# Building a binder for a DUF7848 domain, one swap at a time

The target is a DUF7848 domain-containing protein from Streptomyces.

Target sequence: MMGTDYRPREHTIAPNREPDAEPITRSMECMACGATSPVSEGHVEPQDWILGHIRGFPAHLDYREHVTLPYRVRPGQWL

Starting binder, the first parent sequence: LRIERNVTVLVKAEDLSEEEMERVAEKIAEDLKELGLDGNIIPIFDSGYRVTINENGEITLEKIPPD

In silico complex, binder last:
């Protein structure tokens, strides 16, 4: 059975900026002990959390930043 | 001090084939690299698929169980 004989569609791929899009969120995880920061929409709050955590645990120097962000893909015109 | 980044991208899309999902994932990774938000990029499509792009550029498509 032959497939559909389409020209490829040009998809629009971009950050989701619709009013109901999920916000961009960030958190930090300490890889030495597994402690995590609160989830935040700002850049500064997780970085401040790291500074506070290091004051209590100066040897904890490996962290993972978890970022979640929304994207939207829409079908484009047929090429 | 070392900070590694995992970027989970929640992709709202319609009727993408597996091949189309792979191309979209590649484009998203390129966009994020250009914006300086690079790291381990994990697109998750609302169809229930997760895409992983390893250091060698190999793409793995994995269906995520519901829940």
């Amino acid at each position: 059975m032959m497939g559909t004989d389409y020209r490829p569609r040009e998809h629009t791929i971009a950050p989701n900026r619709e009013p109901d899009a999920e916000p961009i969120t960030r958190s930090m995880e300490c890889m030495a002990c597994g402690a995590t920061s609160p989830v935040s929409e700002g850049h500064v709050e997780p970085q401040d959390w790291i500074l506070g955590h290091i004051r209590g645990f100066p040897a904890h120097l490996d962290y993972r930043e978890h970022v979640t962000l929304p994207y939207r893909v829409r079908p484009g015109q047929w090429l | 001090l070392r900070i590694e980044r995992n970027v989970t991208v929640l992709v709202k899309a319609e009727d993408l084939s597996e091949e189309e999902m792979e191309r979209v994932a590649e484009k998203i990774a390129e966009d994020l690299k250009e914006l300086g938000l690079d790291g381990n990029i994990i697109p998750i499509f609302d169809s229930g698929y997760r895409v992983t792009i390893n250091e060698n550029g190999e793409i793995t498509l994995e269906k995520i169980p519901p829940d």

Every structure and every change in binding described here is a structure prediction model's estimate of the interface; none of it has been measured.

## 1. A13I

Residue 13 of the binder lies in the loop after its first strand. In the parent sequence, Ala13 only grazes the target's Arg72 and Val73. The swap puts a much larger greasy side chain there.

Under A13I, the interface with the target is predicted to become weaker, so the parent sequence stays as it is. Ile13 does rest against the target's Val73. Meanwhile, the binder loses two links to the target's Arg72: a hydrogen bond from the backbone of Lys12 and a salt bridge from Glu14. Losing those polar links may cost more than the new greasy contact returns.

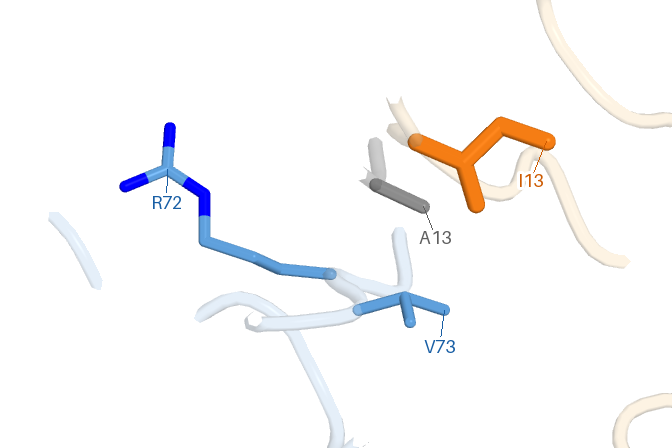
Close-up of A13I near the target's Arg72 and Val73, with the old side chain in gray, the new one in orange and the target's residues in blue. These views use one predicted model apiece and draw its polar contacts as dashes; a bond that most other predictions lack is treated as absent in the text.

## 2. R2H, E4S and K27Q

Two swaps fall on the binder's first strand. Arg2 pairs backbone to backbone with the target's Leu61 and Tyr63. Glu4 pairs the same way with Tyr63 and Glu65, and its side chain forms a salt bridge with the target's Arg64. The third swap is on the first helix, where Lys27 lies against the target's Ile13.

For R2H, E4S and K27Q together, the predicted affinity is at parity, and the parent sequence is kept. The backbone pairing survives. His2 adds a hydrogen bond to the target's Asp62, Ser4 exchanges the salt bridge for a hydrogen bond to Arg64, and Gln27 still touches Ile13. Elsewhere, the binder's Ile3 loses its contact with the target's Ile50. These small gains and losses probably offset each other.

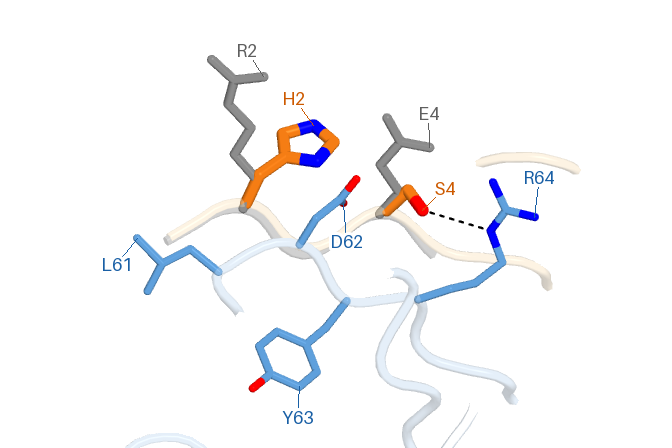
Close-up of R2H and E4S beside the target's Leu61, Asp62, Tyr63 and Arg64.

## 3. R2Y, N6Y and V9I

All three swaps are on the first strand. Arg2 is described above. Asn6 pairs through its backbone with the target's Glu65 and Val67 and rests against Arg64. Val9 sits against the target's Tyr71.

Computed for this trio: weaker binding to the target. The parent sequence does not change. Tyr2 and Tyr6 keep the contacts of the residues they replace, and Ile9 reaches the target's Leu69 as well as Tyr71. No contact is lost, so the contact picture doesn't explain the drop, and the three swaps can't be told apart here.

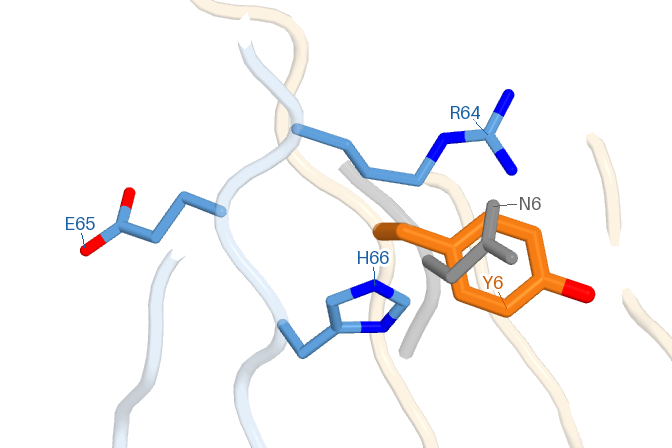
Close-up of N6Y near the target's Arg64, Glu65 and His66.

## 4. T8F, V9M and E14D

Thr8 pairs through its backbone with the target's Val67 and Leu69. Val9 sits against Tyr71, and Glu14, in the loop, forms a salt bridge with Arg72. Phenylalanine and methionine are both bulkier than what they replace, while aspartate keeps the charge on a shorter side chain.

Under T8F, V9M and E14D, the interface is predicted to become much weaker, and the parent sequence carries on unchanged. The model can't place this design on the target with any certainty, so there are no new contacts to read. Added bulk at two neighboring strand positions is one possible cause, but the trio doesn't isolate it.

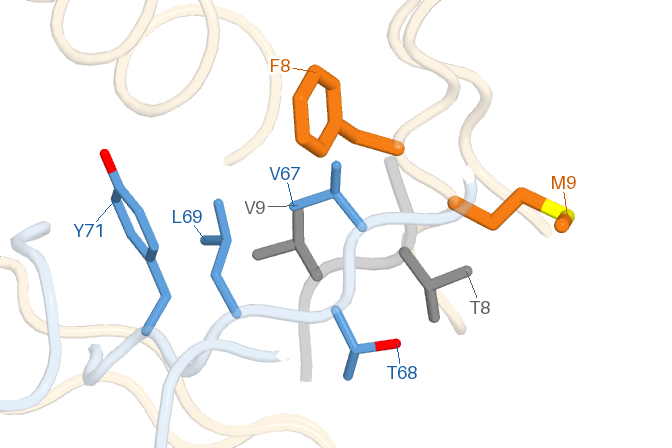
Phe8 and Met9 laid onto the earlier design's pose, near the target's Val67, Thr68, Leu69 and Tyr71.

## 5. R2K

This design tests position 2 alone. Arg2 touches the target only through its backbone pairing with Leu61 and Tyr63, and lysine is also positively charged.

The R2K variant is predicted to have affinity at parity, so the parent sequence remains. Lys2 keeps the same backbone pairing, although the binder's Val11 loses its contact with the target's Val73. The like-for-like charge probably explains why so little changes.

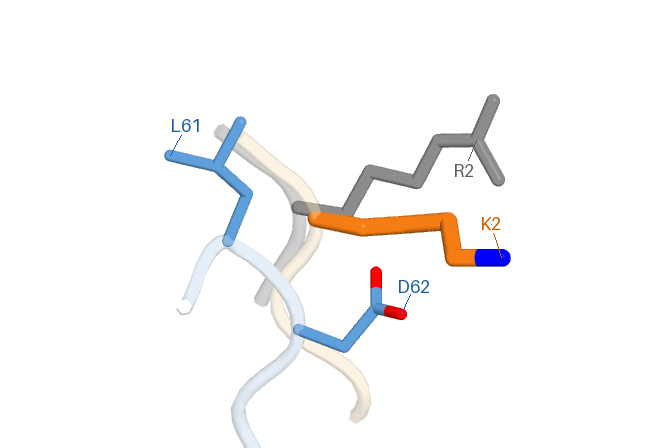
Close-up of R2K beside the target's Leu61 and Asp62.

## 6. V9L, L10I and D31S

Val9 sits against the target's Tyr71. Its neighbor Leu10 touches Glu22 and Thr68 and pairs through its backbone with Leu69 and Tyr71. Asp31, on the first helix, has no steady contact with the target.

Computed for V9L, L10I and D31S: far weaker binding to the target. The parent sequence is retained. Leu9 now touches Leu69 as well as Tyr71, Ile10 keeps every contact of Leu10, and Ser31 still touches nothing. But the whole binder shifts. Leu16 gains the target's Val73, while Val7 loses Val67, Ile28 loses Tyr71, and the backbone of Lys12 loses its hydrogen bond to Arg72. Reshaping two adjacent greasy side chains may disturb the fit, though the blame can't be divided.

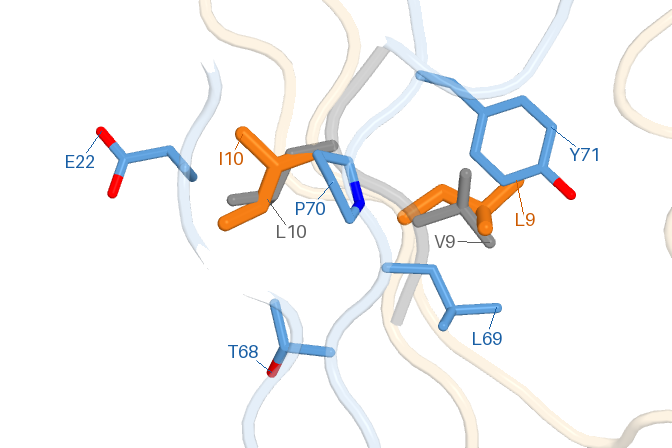
Close-up of V9L and L10I near the target's Glu22, Thr68, Leu69, Pro70 and Tyr71.

## 7. I3K, V11F and E20N

Ile3 sits against the target's Met28 and Ile50, a greasy patch. Val11 rests on the target's Val73, and Glu20, on the first helix, lies against His11.

Under I3K, V11F and E20N, the interface with the target is predicted to become much weaker, and the parent sequence stands. Again the model finds no placement it trusts, so the new contacts are unknown. Lysine would bring a charge to a spot where the target offers greasy side chains, which is a plausible problem, but not one this trio can single out.

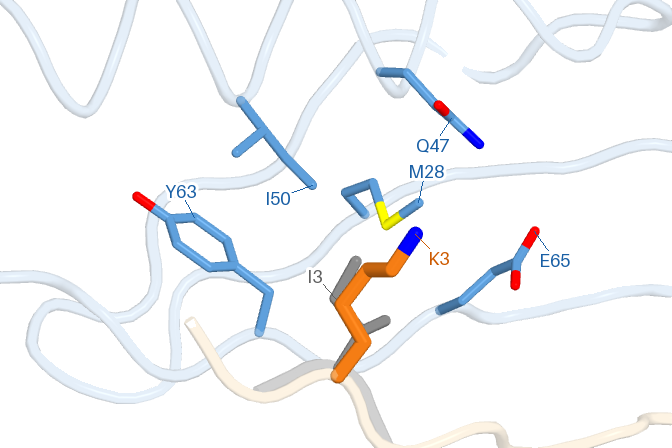
Close-up of I3K near the target's Met28, Gln47, Ile50, Tyr63 and Glu65.

## 8. R2H, E4S and E22I

The first two swaps are familiar from design 2. Arg2 offers only backbone pairing, and Glu4 adds a salt bridge to the target's Arg64. The new partner is E22I, on the first helix, where Glu22 has no steady contact with the target.

For R2H, E4S and E22I, the model gives a predicted affinity gain, and this design becomes the parent sequence. As before, His2 forms a hydrogen bond to the target's Asp62 and Ser4 forms one to Arg64. Ile22 touches nothing on the target. Two contacts disappear: Ile3 with Ile50, and the Glu14 salt bridge with Arg72. The contacts alone don't account for the gain. Design 2 carried the same first two swaps without one, so Ile22 may contribute indirectly.

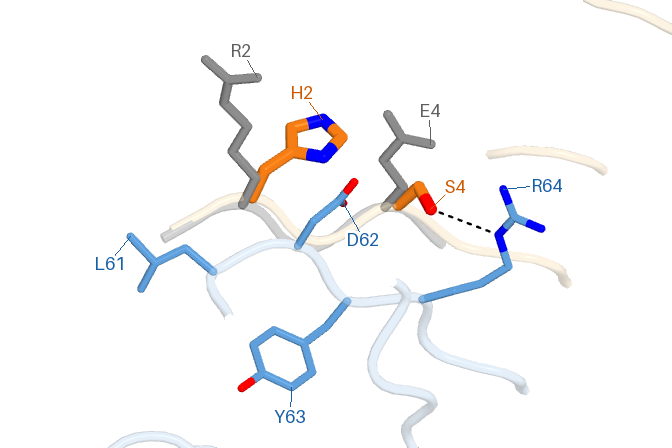
Close-up of R2H and E4S beside the target's Leu61, Asp62, Tyr63 and Arg64.

## 9. H2R, E26R and K27Q

H2R restores the original arginine, giving up the hydrogen bond from His2 to the target's Asp62. Glu26, on the first helix, has no steady target contact, and Lys27 lies against Ile13.

Computed for H2R, E26R and K27Q: essentially unaltered binding to the target. The parent sequence keeps His2, Glu26 and Lys27. Arg2 retains the backbone pairing, Arg26 touches nothing, and Gln27 still meets Ile13. Ile3 regains Ile50 and Glu14 regains its salt bridge with Arg72, which may balance the lost hydrogen bond.

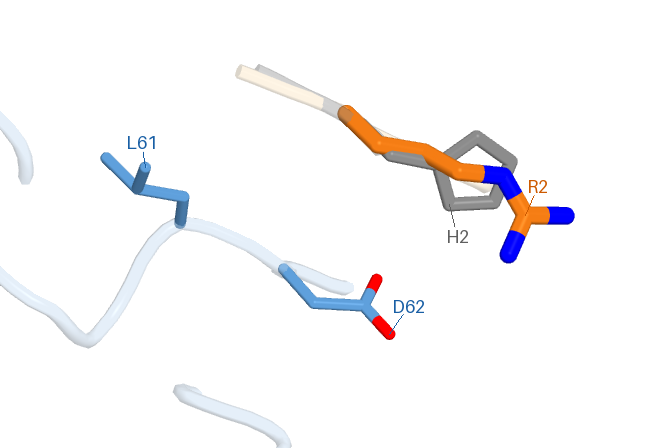
Close-up of H2R beside the target's Leu61 and Asp62.

## 10. I3F

In the current parent sequence, Ile3 rests against the target's Met28 and Tyr63. Phenylalanine is larger and aromatic, but still greasy.

Under I3F, the interface with the target is predicted to become neither stronger nor weaker, so Ile3 stays. Phe3 keeps Tyr63 and trades Met28 for Ile50. Around it, His2 touches Asp62, Asn6 touches His66, and Glu14 regains its salt bridge with Arg72. One greasy side chain probably serves about as well as another here.

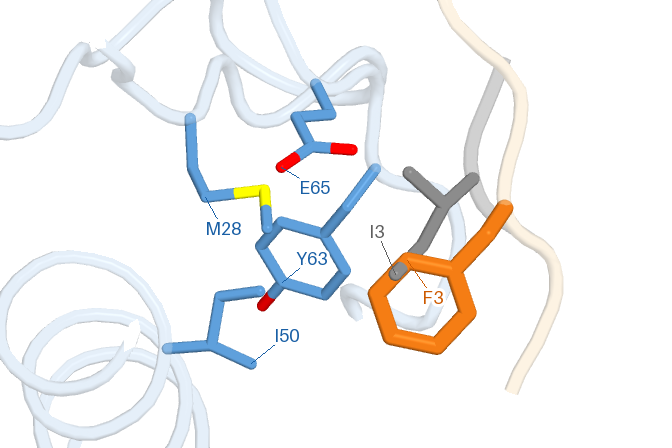
Close-up of I3F near the target's Met28, Ile50, Tyr63 and Glu65.

## 11. K27Q

This swap has appeared twice in company; now it stands alone. Lys27 lies against the target's Ile13, a greasy residue.

The K27Q variant shows a predicted affinity gain, and Gln27 joins the parent sequence. Its listed contact is the same as before, with Ile13. Glutamine is polar but uncharged, so the likely benefit is removing a charge from beside a greasy neighbor.

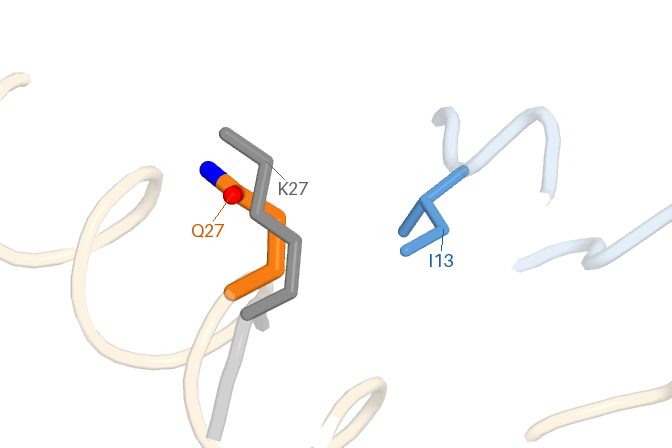
Close-up of K27Q against the target's Ile13.

## 12. V9I

Position 9 is now tested by itself. Val9 sits against the target's Leu69 and Tyr71, and isoleucine is just one carbon larger.

Computed for V9I: far weaker binding to the target. Val9 is kept in the parent sequence. Ile9 touches the same two residues, but the binder's Val7 loses Val67. Lys12 also moves out of the close approach to Arg72 that set two positive charges near each other, which should help if anything. The likeliest reading is that this spot has little room for extra bulk.

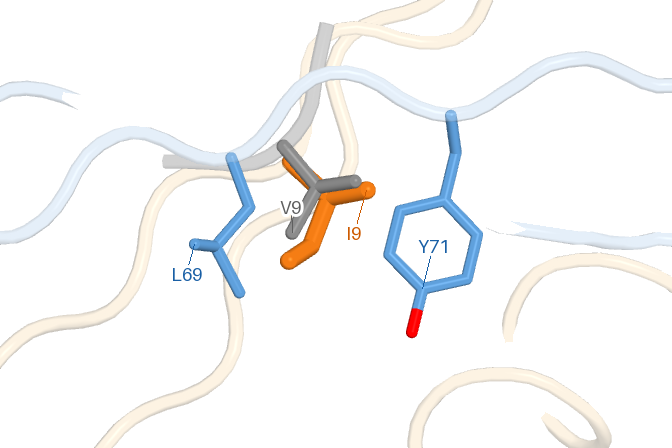
Close-up of V9I near the target's Leu69 and Tyr71.

## 13. L10K, R23D and D31R

Leu10 touches the target's Glu22 and Thr68 and pairs through its backbone with Leu69 and Tyr71. On the first helix, Arg23 comes near the target's Pro8 and Arg9, and Asp31 lies at the edge of Ile13 and Tyr71.

Under L10K, R23D and D31R, the interface with the target is predicted to become weaker, and the parent sequence is unchanged. On paper there are gains: Lys10 adds a salt bridge with Glu22, and the side chain of Arg31 forms a hydrogen bond to the backbone of Ile13. Asp23 touches nothing, and Val9 loses Leu69. The new polar contacts evidently don't make up for whatever is lost, and the contacts don't show which swap is responsible.

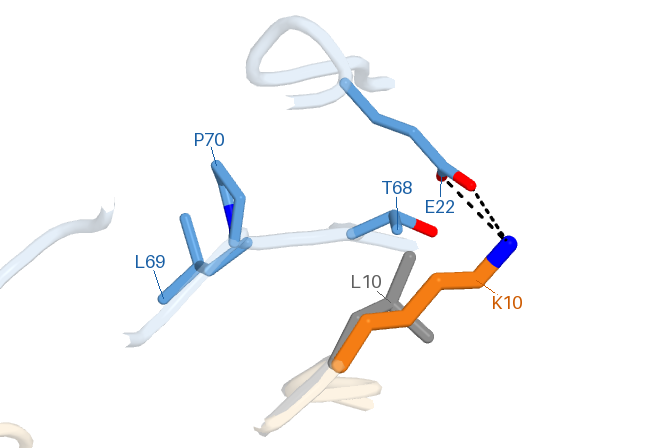
Close-up of L10K near the target's Glu22, Thr68, Leu69 and Pro70.

## 14. I41V

Ile41 is on the binder's second strand, with no steady contact to the target. Valine is one carbon smaller.

The I41V variant shows a predicted affinity loss, so Ile41 remains in the parent sequence. Val41 touches nothing on the target either, and no other contact changes. The interface offers no explanation; a subtle effect on the binder's own packing is possible.

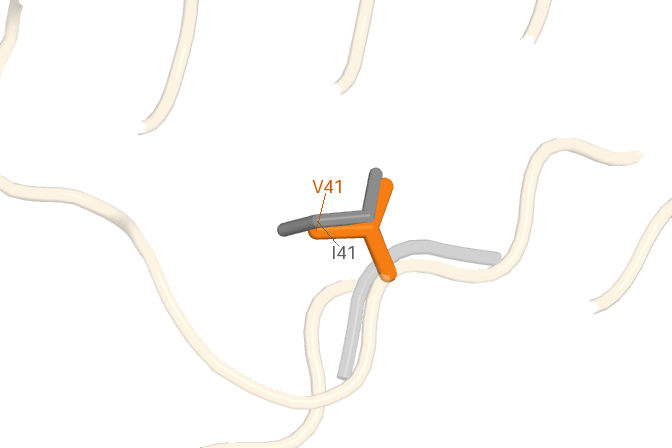
Close-up of I41V, where no target residue is close enough to be drawn.

## 15. D31H, I42S and L61F

Asp31, on the first helix, comes only to the edge of the target's Ile13 and Tyr71. Ile42 and Leu61 are on the binder's second and fourth strands, away from the target.

Computed for D31H, I42S and L61F: tighter binding to the target. All three swaps enter the parent sequence. His31 now rests against Tyr71 and forms a hydrogen bond with it, while Ser42 and Phe61 touch nothing on the target. Asn6 gains His66 and Val24 gains His11; Val9 loses Leu69, and the backbone of Lys12 loses its hydrogen bond to Arg72. An aromatic, hydrogen-bonding side chain suits a tyrosine neighbor, so His31 is a reasonable candidate for the gain, though not an isolated one.

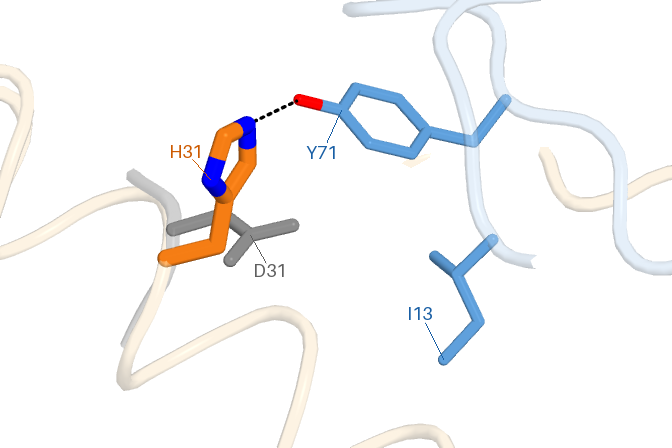
Close-up of D31H near the target's Ile13 and Tyr71.

## 16. S4V, R5N and I28L

Ser4 pairs through its backbone with the target's Tyr63 and Glu65 and forms a hydrogen bond to Arg64. Arg5 makes a salt bridge with Glu65 and rests against Val67. Ile28, on the first helix, lies against Ile13.

Under S4V, R5N and I28L, the interface with the target is predicted to become weaker, and the parent sequence holds. Val4 keeps the pairing but only rests on Arg64. Asn5 has a hydrogen bond to Glu65 in place of the salt bridge and no longer reaches Val67. Leu28 adds Tyr71 to Ile13, Ile3 gains Met28, and Asn6 gains a hydrogen bond to His66. Losing the charge pair at position 5 is a likely contributor.

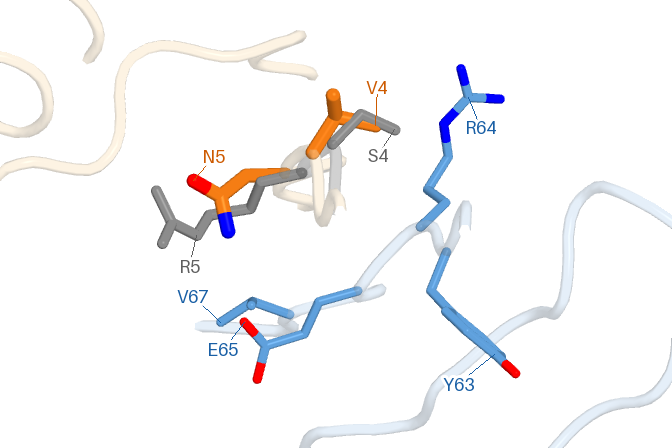
Close-up of S4V and R5N near the target's Tyr63, Arg64, Glu65 and Val67.

## 17. R5Q

Here position 5 changes alone. Arg5 has its salt bridge with the target's Glu65 and its contact with Val67; glutamine is polar but carries no charge.

The R5Q variant shows a predicted affinity loss, and Arg5 stays in the parent sequence. Gln5 forms a hydrogen bond to Glu65 but loses Val67. This happens even though Ile3 gains Met28 and Ile50 and Asn6 gains a hydrogen bond to His66. A positive charge facing Glu65 appears to be worth more than a neutral hydrogen bond.

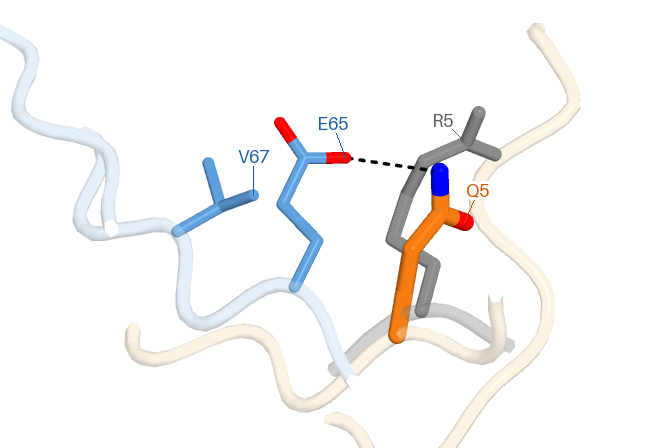
Close-up of R5Q near the target's Glu65 and Val67.

## 18. S4G, L32Y and L37G

Ser4 contributes backbone pairing and a hydrogen bond to the target's Arg64. Leu32, on the first helix, sits against Leu69, and Leu37, in a loop, just reaches the same residue.

Computed for S4G, L32Y and L37G: far weaker binding to the target. The parent sequence is kept. Gly4 holds the backbone pairing but has no side chain to meet Arg64, and neither Tyr32 nor Gly37 keeps steady contact with the target. His31 loses Tyr71 and Val7 loses Val67, while Ile3 gains Met28 and Asn6 gains a hydrogen bond to Arg64. The loss of greasy contact at Leu69 probably matters, but the three swaps remain entangled.

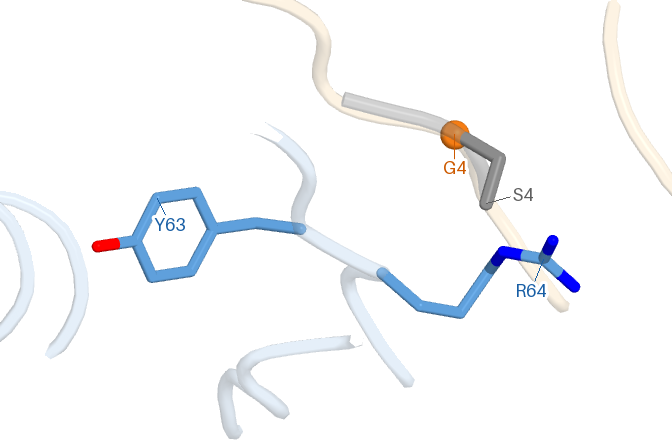
Close-up of S4G near the target's Tyr63 and Arg64.

## The best design

The best design is the one reached with D31H, I42S and L61F. Relative to the start it carries R2H, E4S, E22I, K27Q, D31H, I42S and L61F, and its predicted binding is far stronger.

Final binder sequence: LHISRNVTVLVKAEDLSEEEMIRVAEQIAEHLKELGLDGNISPIFDSGYRVTINENGEITFEKIPPD

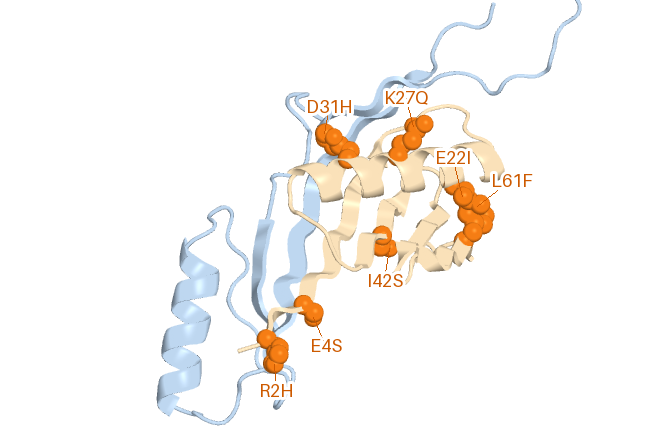
The whole final complex, with the target in pale blue, the binder in pale orange and the side chains that differ from the start shown as orange spheres.

## What this target wants from a binder

The predictions favor a binder whose first strand pairs, backbone to backbone, with the target's stretch from Leu61 to Val73, while its first helix covers Ile13 and its neighbors.

Along the strand, position 9 is the strictest. It favors valine: isoleucine alone brings a large predicted loss, and leucine and methionine appear only in designs that fare badly. Position 5 favors arginine, facing Glu65; glutamine alone is weaker. Position 3 accepts isoleucine or phenylalanine, while lysine appears only in a failing trio. Position 2 is tolerant, with arginine and lysine equivalent and histidine about as good. Serine at position 4 meets Arg64 and sits in the best design, but its own share is never isolated. Leu10 is best left alone, since both replacements came in losing groups, and Lys12 is worth keeping for its salt bridges to Glu18 and Asp20.

On the helix, the side chains facing Ile13 and Leu69 should be mostly greasy, as with Val24, Ile28 and Leu32. Position 27 favors uncharged glutamine over lysine, the clearest single gain. Histidine at position 31 looks promising beside Tyr71, with its credit shared.

What to avoid is extra bulk at position 9, the loss of the positive charge at position 5, and the assumption that more contacts mean better binding: several designs gain contacts and still weaken. Residues away from the target deserve care too, as I41V shows.